# Substitutions in a minibinder against a Vagococcus thioesterase-like protein

The target is the fluoroacetyl-CoA-specific thioesterase-like domain-containing protein from Vagococcus.

Target sequence, possibly a single domain: MDIKIGTRYEKDILVTEKNVASKFDKDLPSVFSTPDMIAEMEDTCYQLLKKIIPTELTSVGTHVNVSHEKGIVIGDTTTVTAEVIEVDRKRITFAVKAMFNDEIVGQGTHERFIIKK

Starting binder sequence: DLDKIRTAAANGVYFRLEADDDVDVDVEVKPGPTDADGNRSVDATFTIEDDDDRLTITARVTVSPSGKVDWDMTSRPSSGKYFNYDLHFVFFRR

Backbone model:
Amino acid sequence: MDIKIGTRYEKDILVTEKNVASKFDKDLPSVFSTPDMIAEMEDTCYQLLKKIIPTELTSVGTHVNVSHEKGIVIGDTTTVTAEVIEVDRKRITFAVKAMFNDEIVGQGTHERFIIKK
Amino acid sequence: DLDKIRTAAANGVYFRLEADDDVDVDVEVKPGPTDADGNRSVDATFTIEDDDDRLTITARVTVSPSGKVDWDMTSRPSSGKYFNYDLHFVFFRR
């Protein structure tokens, strides 16, 4: 398999009542939740690898280091981008970013390890 | 089908670990250091295990005085096996 530094994938995430902090507790604000942002960043990296690795292989997350810097609300759409920044055998490191209106919602790094299904 | 649930909280951060019902799960949390810039932290350890294998997840959540949240998490399987799980956290104070 040939995973190249600079390979990118992105997806758009609509903020709804299903991915805001108030889903956990009604006293929390209805803003895009940190765990949902992280889950979408991980999925973006997962889907990036899924498009290029053999079907008998998959990947699992091994490290997340991200900051959540800005709140966005129901009706906003954030674009989550993953870019491969390091390849070390089966260990792949990504830069991840969530953007809204040219502002950073969150950013950092994610590491995945390729394993047999 | 993630019916095994454990929760824990410290320093205004709530954690919830969900996993398959045929495993043992544990969540331990404790206040981490407050650094010189006033950033508050919570250290968490999550364990998921069956008879043969264990997954340990360690995390630090750091919240700045301005409300910026940093999440640093590492997963350490005892073997090549990975478990199905969901991990959530929520802040319930500033």

All structures and binding outcomes here are computed predictions, untested by experiment.

## Round 1: aspartate 72 to leucine

Q: How should binder aspartate 72 to leucine rank against the starting sequence, the first working design?

A: Below it in predicted binding, so Asp72 stays. On binder strand 6, Asp72 hydrogen-bonds to target His63 and Asn65. Leucine's side chain cannot make such bonds, which may be why the variant has no reliable pose.

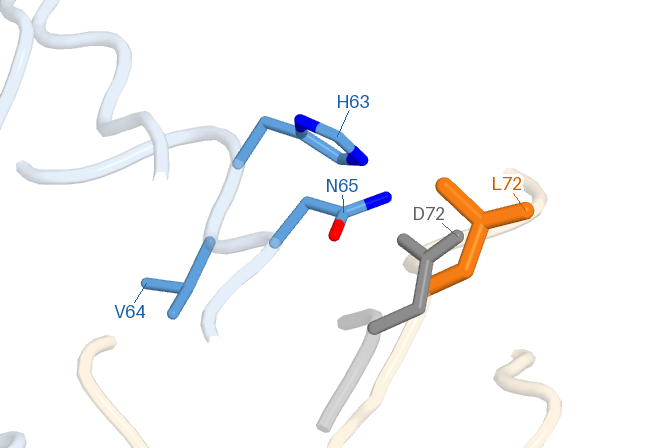
Aspartate 72 to leucine, laid onto the earlier pose, with the old side chain gray, the new one orange and target His63, Val64 and Asn65 blue. In every panel, a dashed line is a polar contact in that particular model; the text follows the consensus of the predictions, so the two can differ.

## Round 2: tryptophan 71 to arginine

Q: What does binder tryptophan 71 to arginine mean for target engagement?

A: Weaker engagement is predicted, and the substitution is dropped. Trp71, on strand 6, rests against target Ile38 and Val64 while its backbone pairs with target Val66. The variant cannot be placed confidently, perhaps because a charge suits this nonpolar patch poorly.

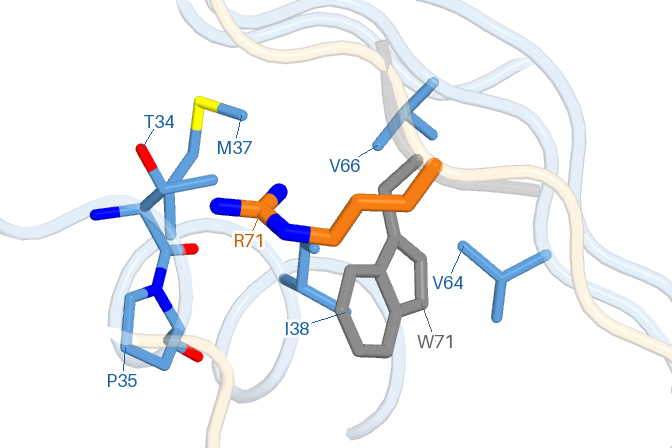
Tryptophan 71 to arginine, laid onto the earlier pose, with target Ile38, Val64 and Val66.

## Round 3: lysine 68 to arginine

Q: Is the binder worse after lysine 68 to arginine?

A: No, it is predicted to bind better and becomes the working design. Lys68, on strand 6, lies against target Glu69, whereas arginine only grazes target Ser67, His68 and Glu69. Its longer reach might suit the acidic glutamate, but these light contacts do not explain the gain.

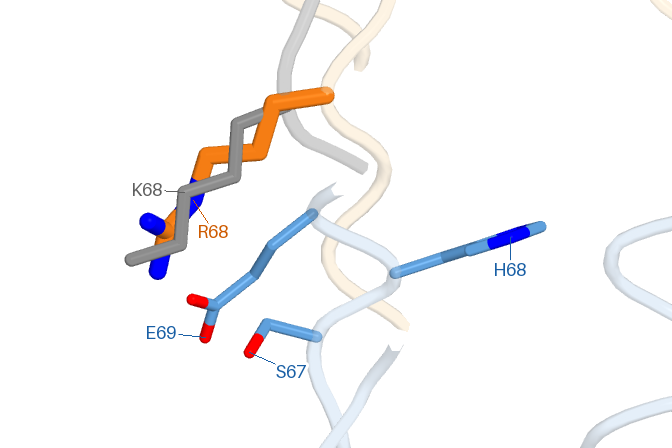
Lysine 68 to arginine, with target Ser67, His68 and Glu69.

## Round 4: tyrosine 82 to phenylalanine

Q: What is the expected outcome of binder tyrosine 82 to phenylalanine?

A: Predicted binding is about unchanged, so Tyr82 stays. Either ring at this loop position leans on target Val60, suggesting that the hydroxyl contributes little.

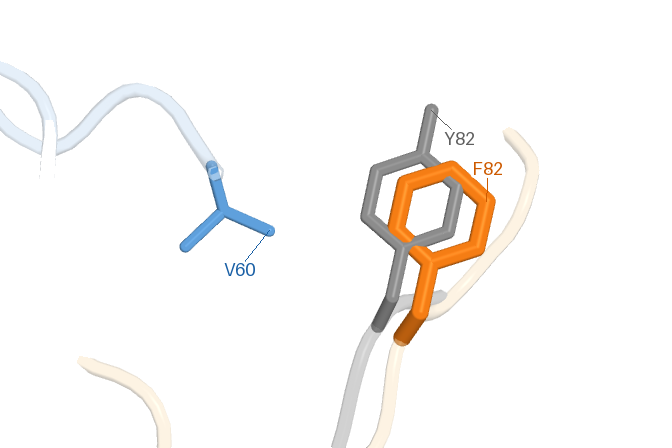
Tyrosine 82 to phenylalanine, with target Val60.

## Round 5: methionine 73 to proline

Q: Does binder methionine 73 to proline tighten or loosen the modelled complex?

A: It loosens the modelled complex greatly and is discarded. Met73, on strand 6, touches target Val64 and hydrogen-bonds to it backbone to backbone. Proline lacks an amide hydrogen and distorts strands, which probably explains why no dependable pose emerges.

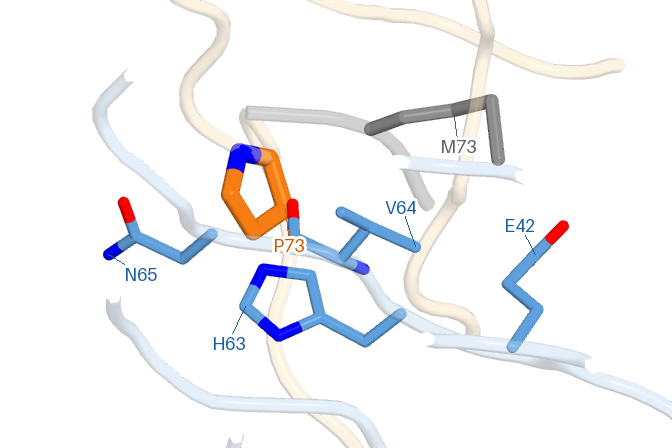
Methionine 73 to proline, laid onto the earlier pose, with target Glu42, His63, Val64 and Asn65.

## Round 6: methionine 73 to alanine

Q: Binder methionine 73 to alanine: gain, loss or wash?

A: A large predicted gain, and Ala73 joins Arg68 in the working design. Alanine gives up methionine's packing against target Val64 but keeps the backbone hydrogen bond. A small side chain may let the two strands settle together more easily.

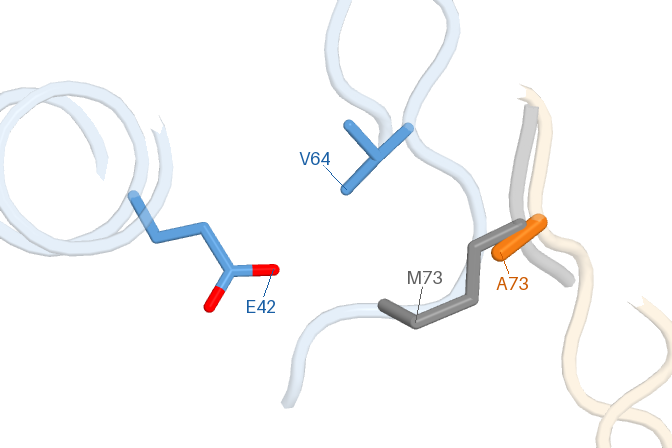
Methionine 73 to alanine, with target Glu42 and Val64.

## Round 7: valine 69 to glutamine

Q: Where does binder valine 69 to glutamine rank against the working design?

A: Below it in predicted binding, so Val69 stays on strand 6. Both residues touch target Thr34 and pair with the backbone of target His68. Elsewhere, binder Arg16 reaches target Phe24, binder Trp71 trades target Val64 for Thr34, and binder Asp72 loses its packing against target Asn65. The longer, polar glutamine may unsettle its neighbours' fit.

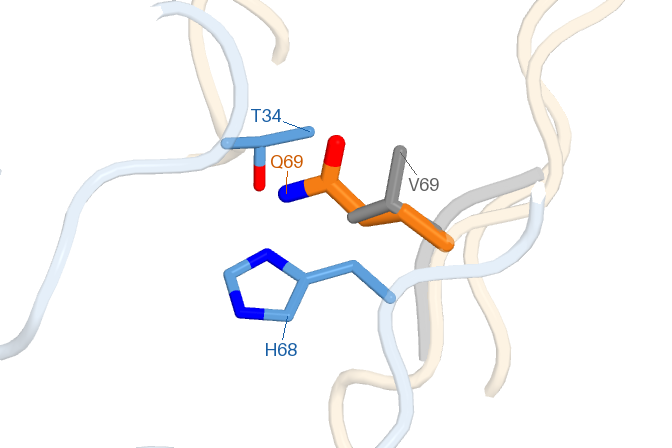
Valine 69 to glutamine, with target Thr34 and His68.

## Round 8: phenylalanine 92 to isoleucine

Q: How does binder phenylalanine 92 to isoleucine affect target engagement?

A: Little change is predicted, and the working design stands. Phe92, in a loop, sits against target Leu28, which isoleucine scarcely reaches. That nonpolar contact seems to matter little.

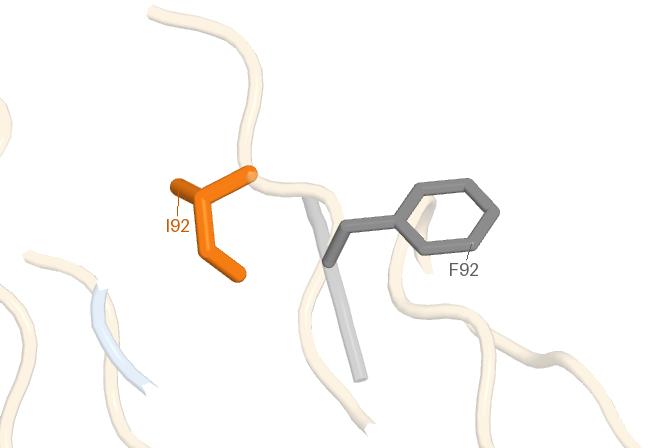
Phenylalanine 92 to isoleucine, with the old binder laid onto the new pose and no target residue close enough to draw.

## Round 9: threonine 74 to leucine

Q: Does threonine 74 to leucine make a worse binder than the working design?

A: Yes, predicted binding is far worse, so Thr74 stays. This strand 6 residue only brushes target Thr62 and His63, yet the variant has no trustworthy pose. Those contacts do not explain so large a loss, though threonine's compact, beta-branched shape may help hold the strand extended.

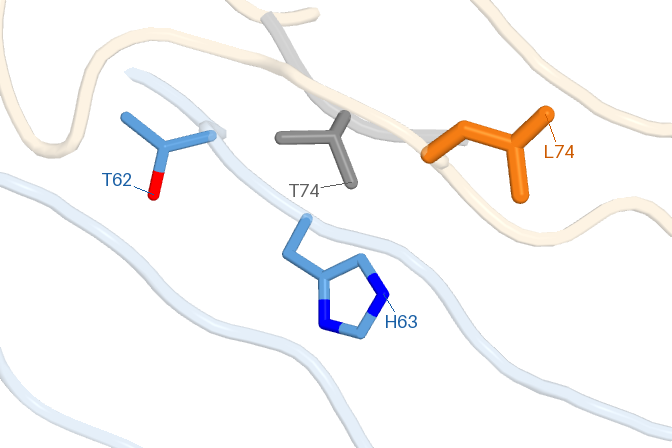
Threonine 74 to leucine, laid onto the earlier pose, with target Thr62 and His63.

## Round 10: alanine 73 to leucine

Q: What binding outcome is expected from binder alanine 73 to leucine?

A: Greatly diminished binding is predicted, so Ala73 stays. Alanine pairs with the backbone of target Val64, while the leucine variant cannot be positioned reliably. Its forked side chain may crowd the junction between the strands.

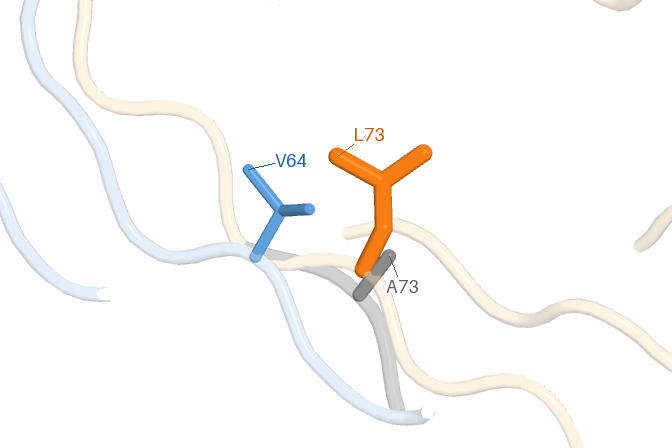
Alanine 73 to leucine, with target Val64.

## Round 11: arginine 68 to serine

Q: Is the modelled complex tighter or looser after binder arginine 68 to serine?

A: Much looser in the model, so Arg68 stays. In the current working design, Arg68 lies against target Glu69 and forms a salt bridge with it. Serine merely skims target His68 and Glu69. Losing the charge pair probably outweighs a new contact between binder Phe92 and target Asp25.

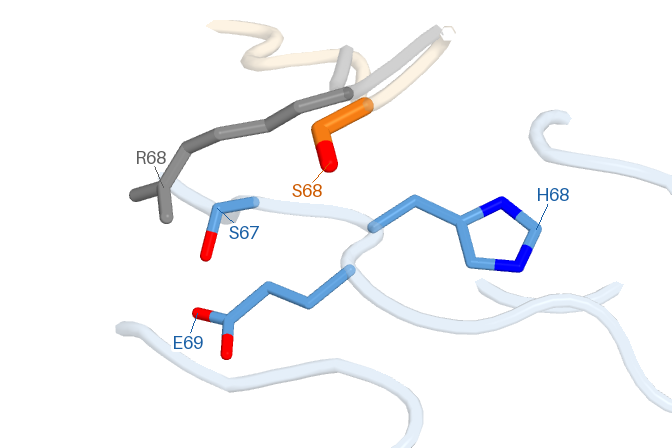
Arginine 68 to serine, with target Ser67, His68 and Glu69.

## Round 12: arginine 68 to asparagine

Q: Is binder arginine 68 to asparagine a gain, a loss or a wash?

A: A large predicted loss, and the substitution is dropped. The variant's placement is uncertain, but short, neutral asparagine cannot replace the salt bridge to target Glu69. As with serine, polarity alone appears insufficient.

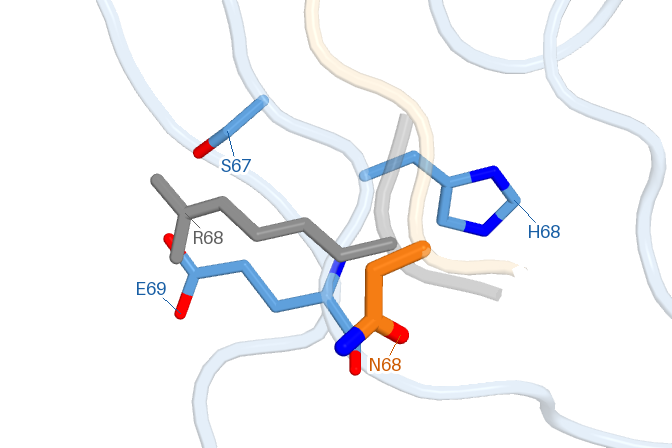
Arginine 68 to asparagine, laid onto the earlier pose, with target Ser67, His68 and Glu69.

## Round 13: aspartate 72 to alanine

Q: How does binder aspartate 72 to alanine rank against the working design?

A: Below it in predicted binding, so Asp72 stays. Alanine still touches target Asn65 but loses aspartate's hydrogen bond to target His63. That histidine bonds instead to binder Thr74 and the backbone of binder Ala73, apparently without making up the difference.

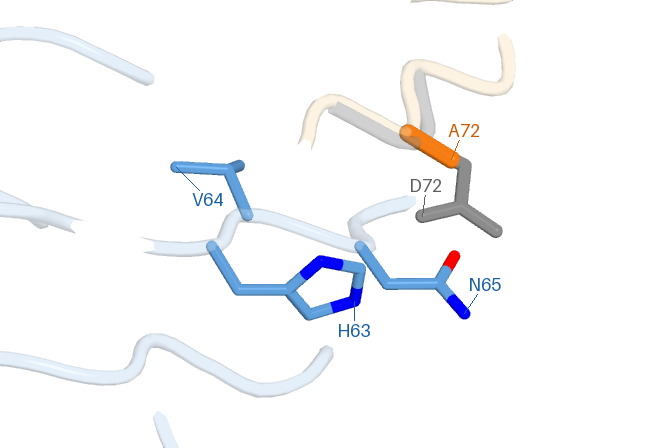
Aspartate 72 to alanine, with target His63, Val64 and Asn65.

## Round 14: alanine 73 to tyrosine

Q: What is the consequence of binder alanine 73 to tyrosine for target engagement?

A: Far weaker engagement is predicted, so Ala73 stays. Tyrosine keeps the backbone pairing with target Val64, lies along target Gly61 through Val64, and hydrogen-bonds to target Glu42 and, through its backbone, to target His63. The added contacts do not explain the loss; the ring may be too bulky to fit without strain.

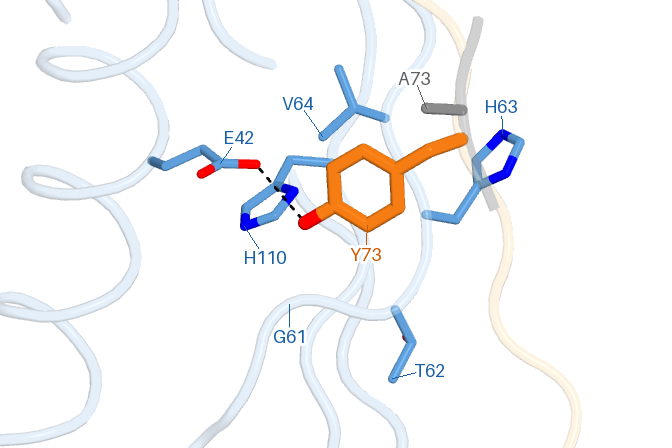
Alanine 73 to tyrosine, with target Glu42, Gly61, Thr62, His63 and Val64.

## Round 15: phenylalanine 92 to arginine

Q: Is the binder worse after phenylalanine 92 to arginine?

A: No, it is predicted to bind better, and Arg92 enters the working design. This loop position exchanges nonpolar contact with target Leu28 for a salt bridge to target Asp25, while binder Tyr82 loses its contact with target Val60. Since isoleucine makes little difference here, the charge pair is the likely benefit.

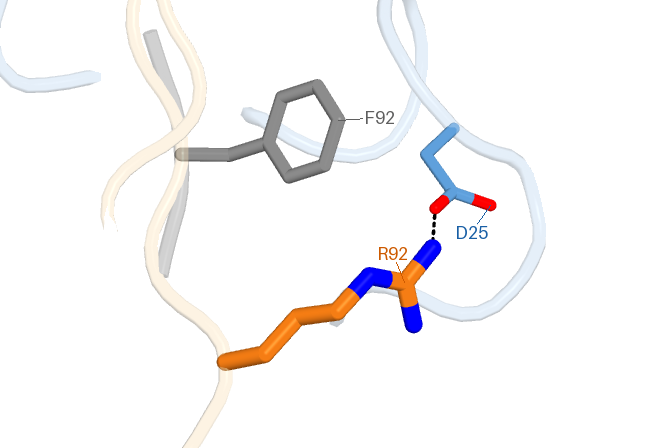
Phenylalanine 92 to arginine, with target Asp25 and the old binder laid onto the new pose.

## Round 16: phenylalanine 89 to tyrosine

Q: What outcome is expected for binder phenylalanine 89 to tyrosine?

A: Sharply diminished binding is predicted, so Phe89 stays. On strand 7, Phe89 nestles against target Thr34 and Pro35, whereas tyrosine holds no consistent contact and the binder shifts. Binder Val69, Ser75 and His88 lose their packing against target Thr34, Thr62 and Phe24, respectively. Binder Asp86 gains a salt bridge to target Arg112 and a hydrogen bond to the backbone of target Gly61, but nears the like charge of target Glu42. The original site may have no room for a hydroxyl.

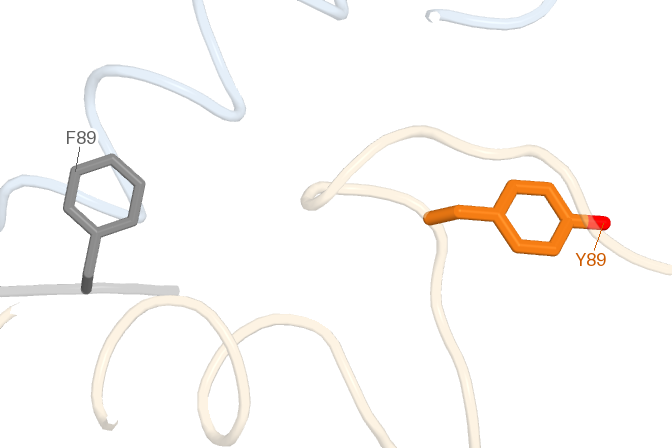
Phenylalanine 89 to tyrosine, with the old binder laid onto the new pose and no target residue close enough to draw.

## Round 17: alanine 73 to methionine

Q: Does binder alanine 73 to methionine tighten or loosen the modelled complex?

A: It loosens the modelled complex, so Ala73 stays. Methionine keeps the backbone bond to target Val64 and adds packing against it. Binder Tyr82 regains target Val60, but binder Val69 loses target Thr34. Extra bulk again seems to disturb how the strand sits.

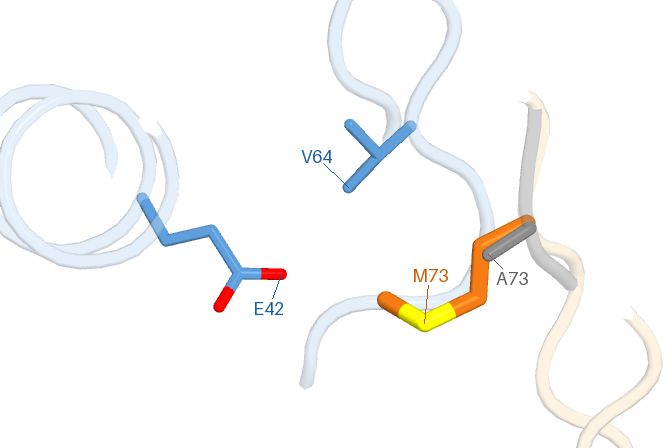
Alanine 73 to methionine, with target Glu42 and Val64.

## The final design

The best design in the series carries lysine 68 to arginine, methionine 73 to alanine and phenylalanine 92 to arginine. It is predicted to bind far better than the start, with a confidently modelled interface.

Final sequence: DLDKIRTAAANGVYFRLEADDDVDVDVEVKPGPTDADGNRSVDATFTIEDDDDRLTITARVTVSPSGRVDWDATSRPSSGKYFNYDLHFVFRRR

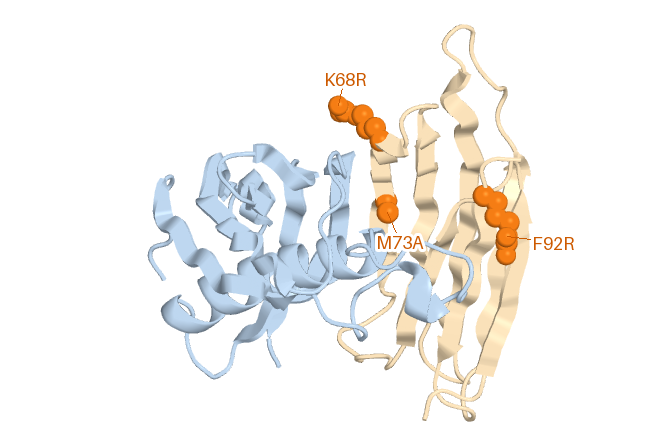
The final complex, with the target pale blue, the binder pale orange and the side chains that differ from the start as orange spheres.

## What this target wants from a binder

The predictions favor a binder strand that pairs with the target's backbone, joining binder Val69, Trp71, Ala73 and Ser75 to target His68, Val66, Val64 and Thr62, respectively. Position 73 does best with a small side chain: alanine outranks methionine, leucine and tyrosine, and strand-breaking proline should be avoided. Beta-branched Val69 and Thr74 are preferred over glutamine and leucine, respectively, and position 72 favors a hydrogen-bonding partner for target His63, such as aspartate.

They also favor nonpolar rings against the target's helical surface, with binder Trp71 on target Ile38 and binder Phe89 on target Thr34 and Pro35. Arginine at 71 and an added hydroxyl at 89 are best avoided. Binder His88 and Val90 cover target Phe24, though neither is varied here.

Finally, the predictions favor long, positive side chains facing acidic target loops, with binder Arg68 at target Glu69 and binder Arg92 at target Asp25. Short, neutral side chains at 68 carry a large predicted cost.